Tuning a nanobody against a HEPN AbiU2-like protein

The target was a HEPN AbiU2-like domain-containing protein from Gammaproteobacteria, possibly just one domain of the full protein. The site was a mostly helical surface with some adjoining loop, where aromatic and aliphatic side chains lay alongside charged ones.

Target sequence: MRVADKILTDIEDSLLKAEASYQLWWGIKHHGITEHYGALNDLDYVDFFHASIPIYLQSIFICLSKVFDRAGDLSGIRALKRELTNIGQESISDQISSILERNVDQIKSIKGIRDQSVGHRKTSKTVDDIYSENPITPDEIKALIDDLKSVVELASKAFERQSNVLSTQRYLNATINLMVALKKT

The binder was a nanobody of 121 residues, which began as: QWQLVESGGGLVQAGGSLRLSCTASGRTLRNSVIGWYRQTAGNEREWVAFIDRYDTTNYADSVKGRFTISRDNAKNTVYLQMNSLKPEDTAVYYCARLEGKFGSDKPTLYWGQGTPVTVSS

Modelled complex:
């Protein structure tokens, strides 16, 4: 297996987990918006939803930040761009840089949220404080996921490999189906 | 510096149909949560429908089966197809972009200017 294949597979795995977590999170929030706290606030279910929402959010930020991590010489966007340069694909490396540049603020916020959510948070800093210090919206996360899929597609073409990014709503659909089933009971 | 612009309103007979459009300038509606609301004189704006970033749709009970919301990303437009219109559907219709925040339950709404719809009996 080429080094580039391993790098791209690692990025694909991180991106797939981020997207799945995002769909699970949004499926819960979507139901809450449309049903005005029905099952979300039911005493039989409230603890499940209140615990799940922050877990899925943490997973989104952890998995996305892995794509941009500096500590891994073996994976991530830095390693991918190095391998593109090694095969003379500077034009594709520049296109990837352009995609990253339009997301630079979002990437910074994701790393900031990851650092404050994974590490021990000081008792004086609330969840609201973390998000106000690291502004990012759900729309911006979705756009970043879409842009990262484009990065994988561009790089996969350069390495003459089949990309493995999935365009799926299966996790969202499953979450909505679960919420509908809970409503029926 | 972007705006939502509604169009397609007008006068229609009961039982008729209208298609409203919500178009954004200067910003893509891809991945946006877009809702339609309506307001009658002297009342608060009432939610009608929304389409989320995955194109999942939801409707108020009063319009289910009659109204359909859809998105065309190539035209940067969200539509509200209104069929089997009733005089009770008479209102000013607004589209809104719902900008959520991870740390808050309350989204920020960015409103269009509205398009009036009159359904005569």
């Amino acid at each position: 297996m080429r080094v580039a294949d391993k790098i791209l597979t690692d990025i694909e795995d991180s991106l797939l987990k981020a997207e799945a977590s995002y769909q699970l999170w949004w499926g819960i929030k979507h139901h809450g918006i449309t049903e005005h706290y029905g099952a979300l606030n039911d005493l039989d279910y409230v603890d499940f939803f209140h615990a799940s929402i922050p877990i899925y959010l943490q997973s989104i930020f952890i998995c996305l930040s892995k794509v941009f991590d500096r500590a891994g010489d073996l994976s991530g966007i830095r390693a991918l761009k190095r391998e593109l340069t090694n095969i003379g694909q500077e034009s594709i490396s520049d296109q990837i840089s352009s995609i990253l540049e339009r997301n630079v603020d979002q990437i910074k916020s994701i790393k900031g949220i990851r650092d404050q959510s994974v590490g021990h948070r000081k008792t004086s800093k609330t969840v609201d404080d973390i998000y106000s210090e690291n502004p990012i919206t759900p729309d911006e996360i979705k756009a970043l996921i879409d842009d990262l899929k484009s990065v994988v597609e561009l790089a996969s073409k350069a390495f003459e490999r089949q990309s493995n990014v999935l365009s799926t709503q299966r996790y969202l659909n499953a979450t909505i189906n679960l919420m509908v089933a809970l409503k029926k009971t | 510096q972007w705006q939502l612009v509604e169009s397609g309103g007008g006068l229609v007979q009961a039982g008729g149909s209208l298609r409203l459009s919500c178009t954004a300038s200067g910003r893509t509606l891809r991945n946006s949560v877009i809702g339609w609301y309506r307001q009658t004189a002297g009342n608060e704006r009432e939610w009608v429908a929304f389409i989320d970033r995955y194109d999942t749709t939801n409707y108020a009970d009063s319009v289910k089966g009659r109204f359909t919301i859809s998105r065309d990303n190539a035209k940067n437009t969200v539509y509200l197809q209104m069929n089997s219109l009733k005089p009770e559907d008479t209102a000013v219709y607004y589209c809104a972009r719902l900008e959520g925040k991870f740390g808050s339950d309350k989204p920020t709404l960015y409103w269009g200017q509205g398009t009036p719809v009159t359904v005569s009996s």

Structures and binding changes alike were predicted by computer, not measured in the lab. Residues are numbered sequentially along each chain, not by an antibody scheme.

In the starting model, all three of the nanobody's binding loops reached the target. CDR1 met the target's W26, K142 and D146, while CDR2 lay across a patch that included Y22, W26 and H30. CDR3 reached a group of target residues around W25, L57 and F61, and made a salt bridge to K29. A script chose the mutations, and each mutant was built from and compared with the best nanobody so far, called the parent sequence.

1. The first mutation was G to F at position 100, in CDR3, where the glycine only grazed the target's T137 and P138. Applied to the parent sequence, it was predicted to favor binding, and it was kept. The new ring rested against the target's W26 and I33, although the nanobody's E99 lost its contact with T137. Phenylalanine probably covered a hydrophobic surface that glycine, having no side chain, could not reach.

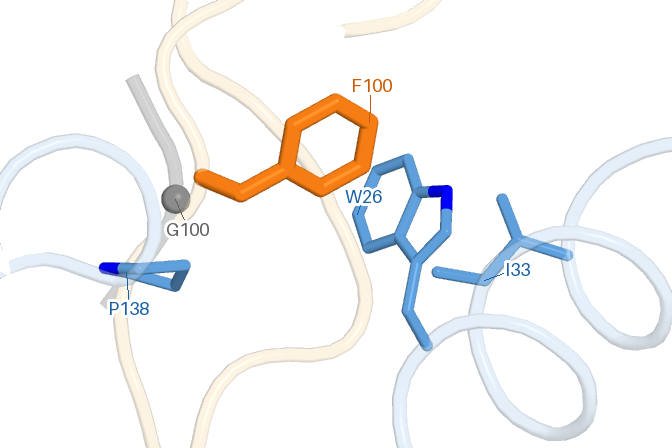
G to F at position 100, with the old residue in gray, the new one in orange and the target's W26, I33 and P138 in blue. Only one of the repeated predictions is pictured each time, with dashes for its possible hydrogen bonds; the text counts only contacts that most of the models share.

2. Next came Y to L at position 54, in CDR2. The tyrosine lay against the target's Y22, Q23, K142, Q169 and L172. Under this mutation, predicted binding was far worse, so the tyrosine stayed. The mutant could not be placed reliably on the target, leaving no new contacts to examine. A branched leucine may be a poor substitute for a broad ring spanning both polar and nonpolar neighbors.

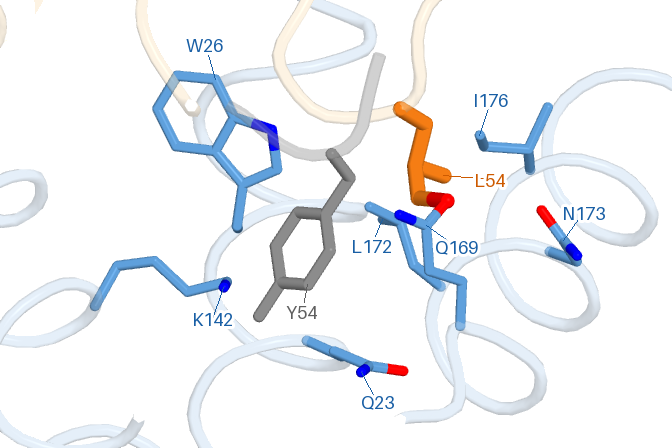
Y to L at position 54, shown with target residues including Q23, W26, K142, Q169 and L172.

3. In CDR3, K to V at position 101 replaced a lysine that made only glancing contact with the target's P138. Computed binding weakened relative to the parent sequence, and the mutation was dropped. Valine brushed P138 just as lightly, and the nanobody's D52 gained a contact with the target's H30. These contacts did not explain the loss.

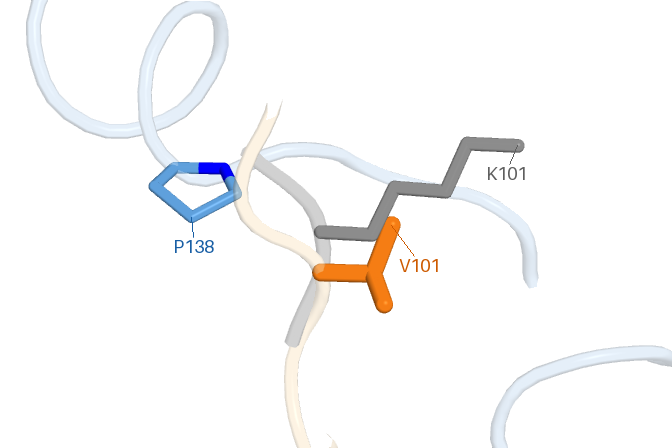
K to V at position 101, beside the target's P138.

4. This mutant combined N to Y at position 31, in CDR1, with T to V at position 56, in CDR2. The asparagine leaned on the target's K142, while the threonine skimmed its Q169, L172 and I176. The prediction for the pair was a gain in binding, and both were carried forward. Y31 lay along the target's D139, K142, A143 and D146 and hydrogen-bonded to D146, while V56 met the target's H30 and I176. The nanobody's D52 and R53 also added contacts, with the target's H30 and D139 respectively. Broader coverage by tyrosine and a more hydrophobic partner for I176 could each have helped, but neither mutation was tested alone.

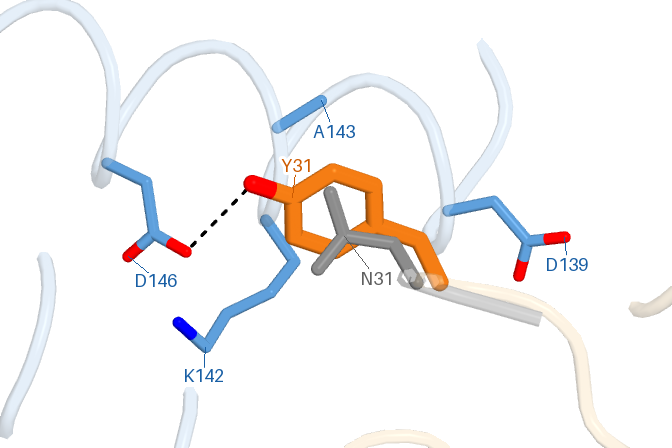
N to Y at position 31, with the target's D139, K142, A143 and D146.

5. Y to D at position 31 exchanged that tyrosine, with its contacts from the target's D139 to D146, for a short acidic side chain. The mutant was expected to fall far short of the parent sequence in binding, and Y31 remained. The aspartate formed a salt bridge with the target's K142 but also sat close to its negatively charged D146. The nanobody's F50 and D52 lost hold of the target's H30 as well. Charge repulsion and the missing ring probably outweighed the new salt bridge.

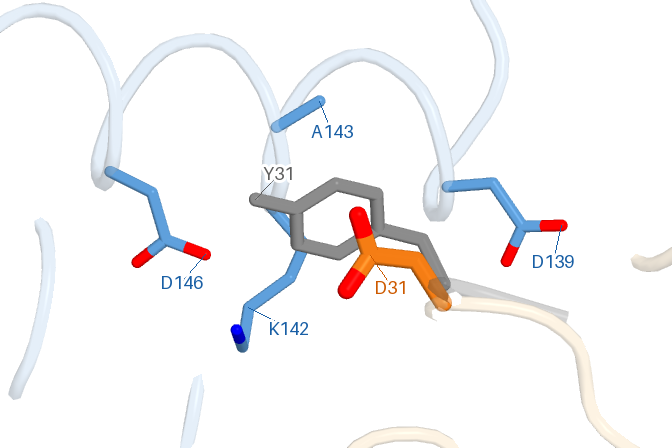
Y to D at position 31, with the target's D139, K142, A143 and D146.

6. F to L at position 102 altered a CDR3 residue nestled among the target's W25, L57, F61, Y131, I136, T137, P138 and I141. Applied to the parent sequence, it was modelled as roughly binding-neutral and was not adopted. Leucine kept those partners except I136 and T137. Elsewhere, the nanobody's Y54 gained a hydrogen bond to the target's E19, while its F50 slipped off the target's I33 and T34. This pocket seemed to accept a sizeable hydrophobic side chain with or without a ring.

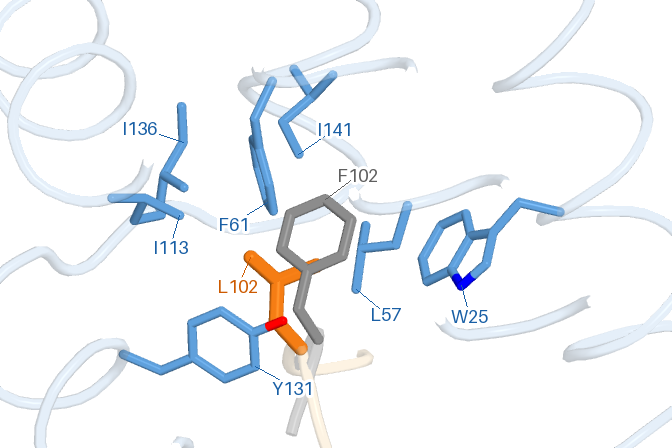
F to L at position 102, among target residues including W25, L57, F61, Y131 and I141.

7. R to F at position 53 replaced a CDR2 arginine that touched the target's Y22, W26, P138, D139 and K142, with a hydrogen bond to Y22 and a salt bridge to D139. Under this mutation, predicted binding was essentially unaffected, and the arginine was retained. Phenylalanine gave up both polar links but still lay against Y22, W26, D139 and K142. Packing may have mattered more than charge here, though a new salt bridge from the nanobody's R30 to the target's D146 could also have compensated.

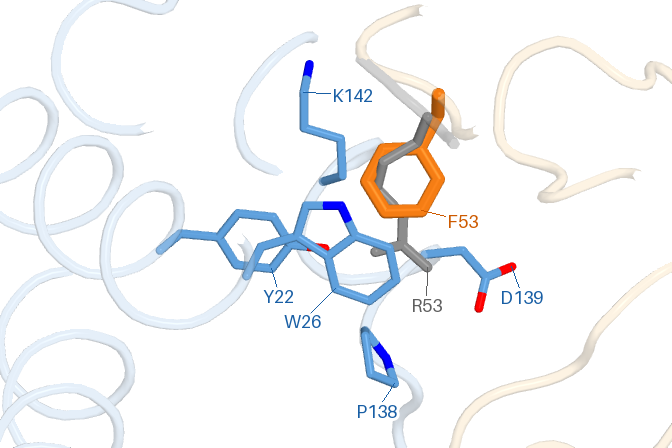
R to F at position 53, with the target's Y22, W26, P138, D139 and K142.

8. Back in CDR3, G to N at position 103 added a side chain where glycine had only brushed the target's D128 and Y131. Computed binding improved relative to the parent sequence, and this mutant became the new parent. The asparagine hydrogen-bonded to D128 and rested on Y131. Its small amide apparently suited this polar spot beside the hydrophobic pocket, even though the nanobody's F50 lost contact with the target's I33 and its D52 lost a hydrogen bond to the target's H30.

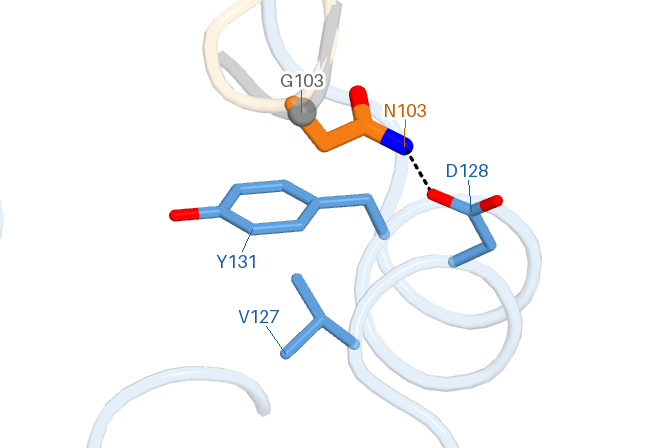
G to N at position 103, with the target's V127, D128 and Y131.

9. D to M at position 52 changed a CDR2 aspartate that sat against the target's W26 and H30 and hydrogen-bonded to W26. The prediction was a large loss of binding, so the aspartate stayed. Methionine touched the target's H31 instead, and the nanobody's neighboring F50, R53 and Y54 lost contact with the target's H30, K142 and Y22 respectively. The short hydrogen-bonding side chain probably helped to seat the whole loop in a way that a long nonpolar one could not.

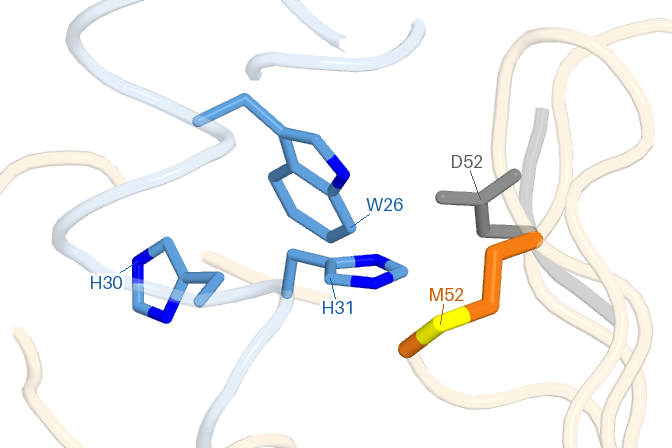
D to M at position 52, with the target's W26, H30 and H31.

10. This mutant paired R to V at position 53 with F to T at position 102. The arginine had stretched from the target's Y22 and W26 to D139, and the phenylalanine had occupied the pocket around its W25, L57 and F61. Given both mutations, the nanobody was expected to bind far less well than the parent sequence, and neither was kept. V53 reached only the target's W26 and K142. T102 hydrogen-bonded to the backbone of the target's I136 and still met W25, L57, F61 and Y131, but no longer T137, P138 or I141. Both smaller side chains covered less of the target, a plausible cause, although their effects could not be separated.

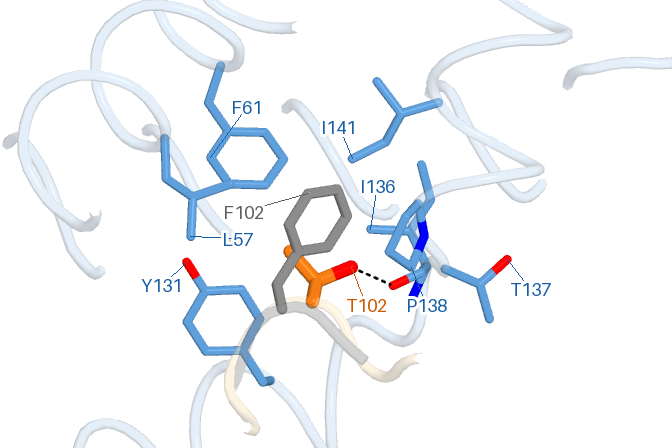
F to T at position 102, among target residues including L57, F61, Y131, I136 and I141.

11. Y to E at position 31 replaced the tyrosine that lay along the target's D139, K142 and A143 and hydrogen-bonded to D146. Applied to the parent sequence, it was predicted to disfavor binding strongly, and it was discarded. Glutamate made only faint contact with D139 and A143. Together with the aspartate mutant, this suggested that an acid was a poor replacement for the ring between two acidic target residues, despite the nearby lysine.

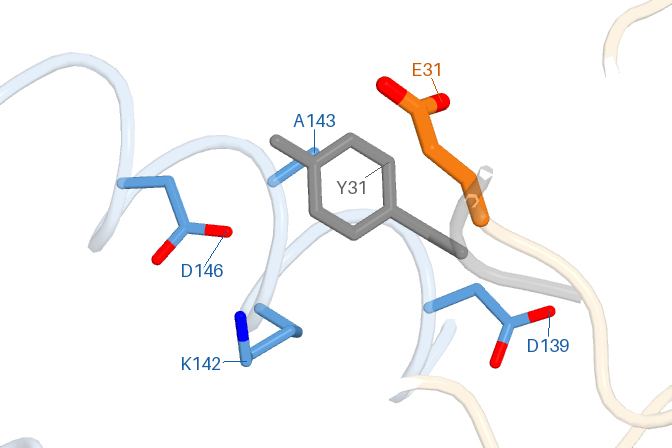
Y to E at position 31, with the target's D139, K142, A143 and D146.

12. R to Y at position 53 again replaced the arginine linked to the target's Y22 and D139. Under this mutation, modelled binding was about the same, and the parent sequence stood. Tyrosine lay against the target's Y22, W26, D139 and K142, just as phenylalanine had. The nanobody's Y54 and N58 gained hydrogen bonds to the target's Q169 and H31 respectively, while its Y31 lost contact with the target's D139. A large ring again seemed able to stand in for arginine.

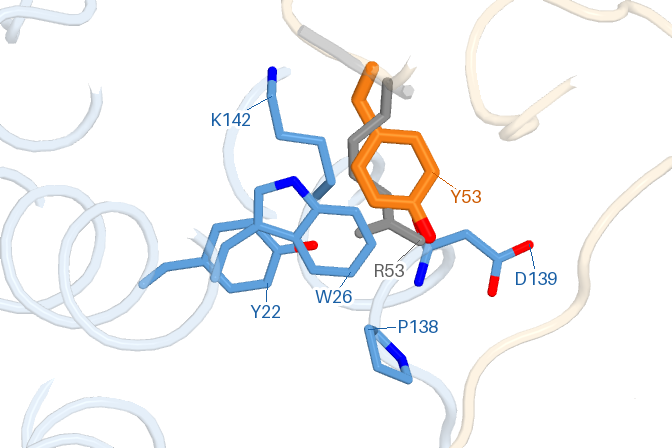
R to Y at position 53, with the target's Y22, W26, P138, D139 and K142.

13. N to H at position 58 changed a CDR2 residue that only skimmed the target's H30, T34 and E35. Computed binding was essentially unchanged relative to the parent sequence, and the asparagine was left in place. Histidine found no lasting partner on the target, so the swap probably had little to give or take away.

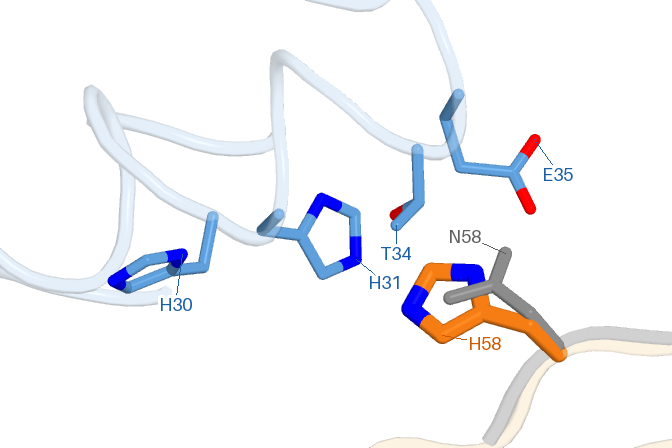
N to H at position 58, with the target's H30, H31, T34 and E35.

14. Two CDR2 mutations came together: F to E at position 50 and D to L at position 52. The phenylalanine had rested on the target's H30 and T34, and the aspartate on its W26 and H30, with a hydrogen bond to W26. The prediction for the pair was a large loss of binding, and both were dropped. No dependable model of the complex emerged. Putting a charge in place of a ring and removing the hydrogen bond were both plausible causes, but neither could be singled out.

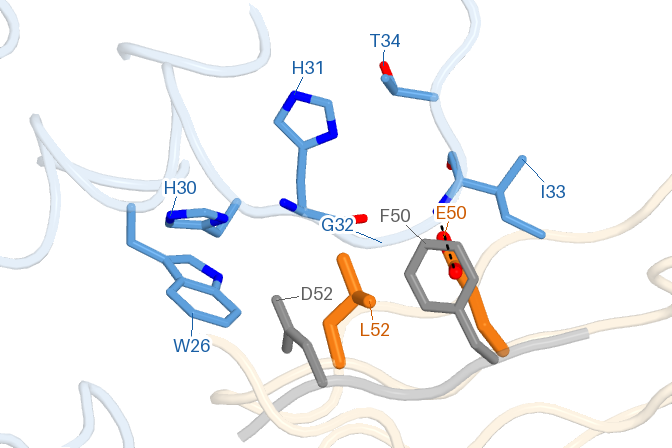
F to E at position 50 and D to L at position 52, with target residues including W26, H30, I33 and T34.

15. R to M at position 53 put a flexible, uncharged chain in place of the arginine that spanned the target's Y22, W26, P138, D139 and K142. The mutant was expected to roughly equal the parent sequence in binding and was not taken forward. Methionine held on to Y22, W26 and K142, while the nanobody's Y54 lost contact with the target's W26 and gained a hydrogen bond to its E19. Arginine, phenylalanine, tyrosine and methionine all reached Y22, W26 and K142, suggesting that this shared packing was the position's main contribution.

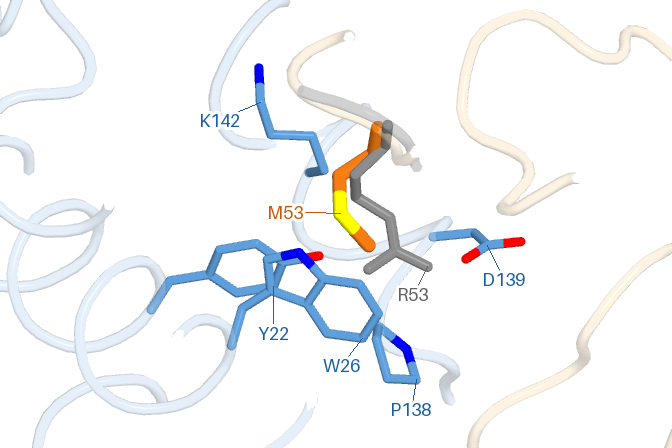
R to M at position 53, with the target's Y22, W26, P138, D139 and K142.

16. F to R at position 100 replaced the CDR3 ring that now lay on the target's W26, I33 and P138. Applied to the parent sequence, it was predicted to disfavor binding sharply, so F100 stayed. Arginine touched the target's W26 and H30, and the nanobody shifted on the surface. Its R27 and R30 formed salt bridges with the target's E140 and D147, but its V33 came away from the target's W26, and its F50 from H30 and T34. A charged side chain probably fitted this hydrophobic patch poorly, and the new salt bridges did not appear to repay the lost packing.

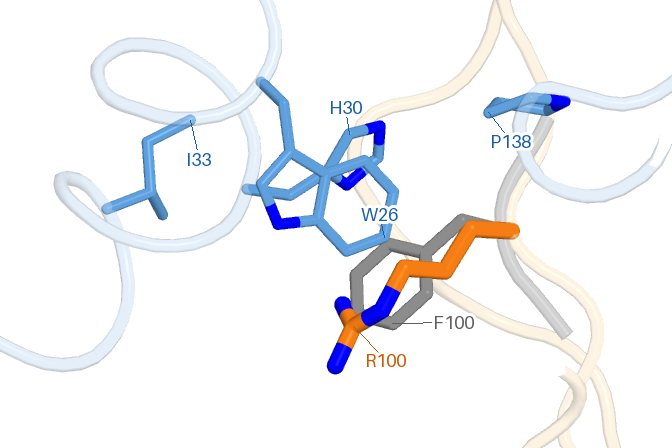
F to R at position 100, with the target's W26, H30, I33 and P138.

17. In CDR1, S to Y at position 32 enlarged a residue that just grazed the target's D139. Under this mutation, predicted binding was worse, and the serine was kept. Tyrosine pressed against D139, while the nanobody's F50 lost contact with the target's H30. The extra bulk may have nudged the interface, but the contacts gave no clear explanation.

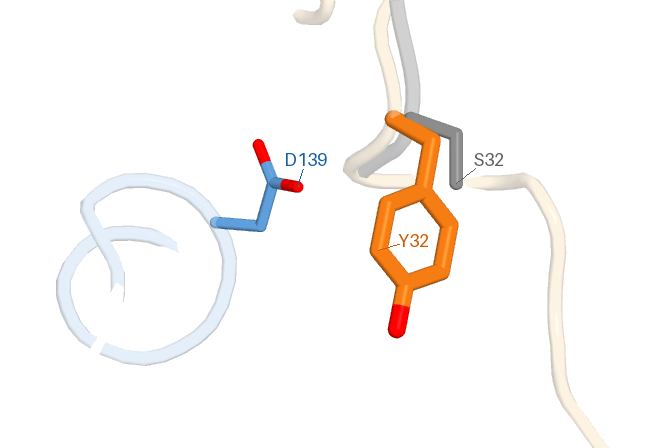
S to Y at position 32, beside the target's D139.

The best design overall was mutant 8, which carried N to Y at position 31, T to V at position 56, G to F at position 100 and G to N at position 103. It was predicted to bind far better than the starting nanobody, and its interface was modelled with confidence.

Final sequence: QWQLVESGGGLVQAGGSLRLSCTASGRTLRYSVIGWYRQTAGNEREWVAFIDRYDVTNYADSVKGRFTISRDNAKNTVYLQMNSLKPEDTAVYYCARLEFKFNSDKPTLYWGQGTPVTVSS

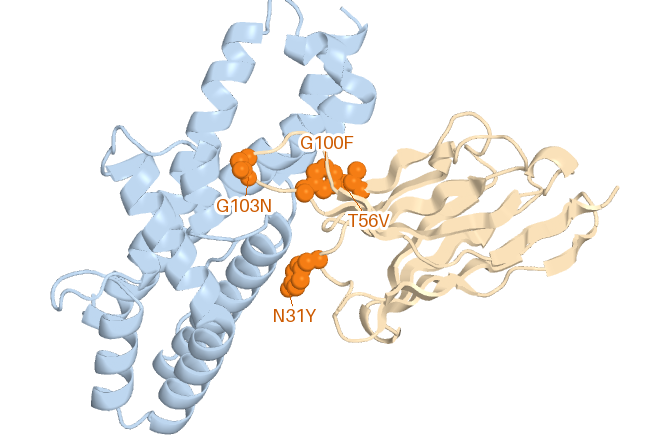
The whole final complex, with the target in pale blue, the nanobody in pale orange and the side chains that differ from the start as orange spheres.

Against this target, the predictions favored a hydrophobic center in CDR3 with polar contacts beside it. That meant phenylalanine at position 100 over the target's W26 and I33, phenylalanine or leucine at 102 in the pocket around its W25, L57 and F61, and asparagine at 103 to reach its D128. In CDR2, they favored aspartate at 52 for the hydrogen bond to the target's W26, tyrosine at 54, and a long or aromatic side chain at 53, charged or not. Tyrosine at 31 and valine at 56 were favored as a pair. The nanobody's V33, F50 and D105 also held contacts in the final model, but none was tested alone.

The predictions argued against acids at position 31, methionine at 52, leucine at 54 and arginine at 100, and less strongly against tyrosine at 32 and valine at 101. They also disfavored shrinking 53 and 102 together, or pairing glutamate at 50 with leucine at 52. Although the site offered several charged partners, the models favored keeping the well-packed rings at 31 and 100 over trading them for new salt bridges.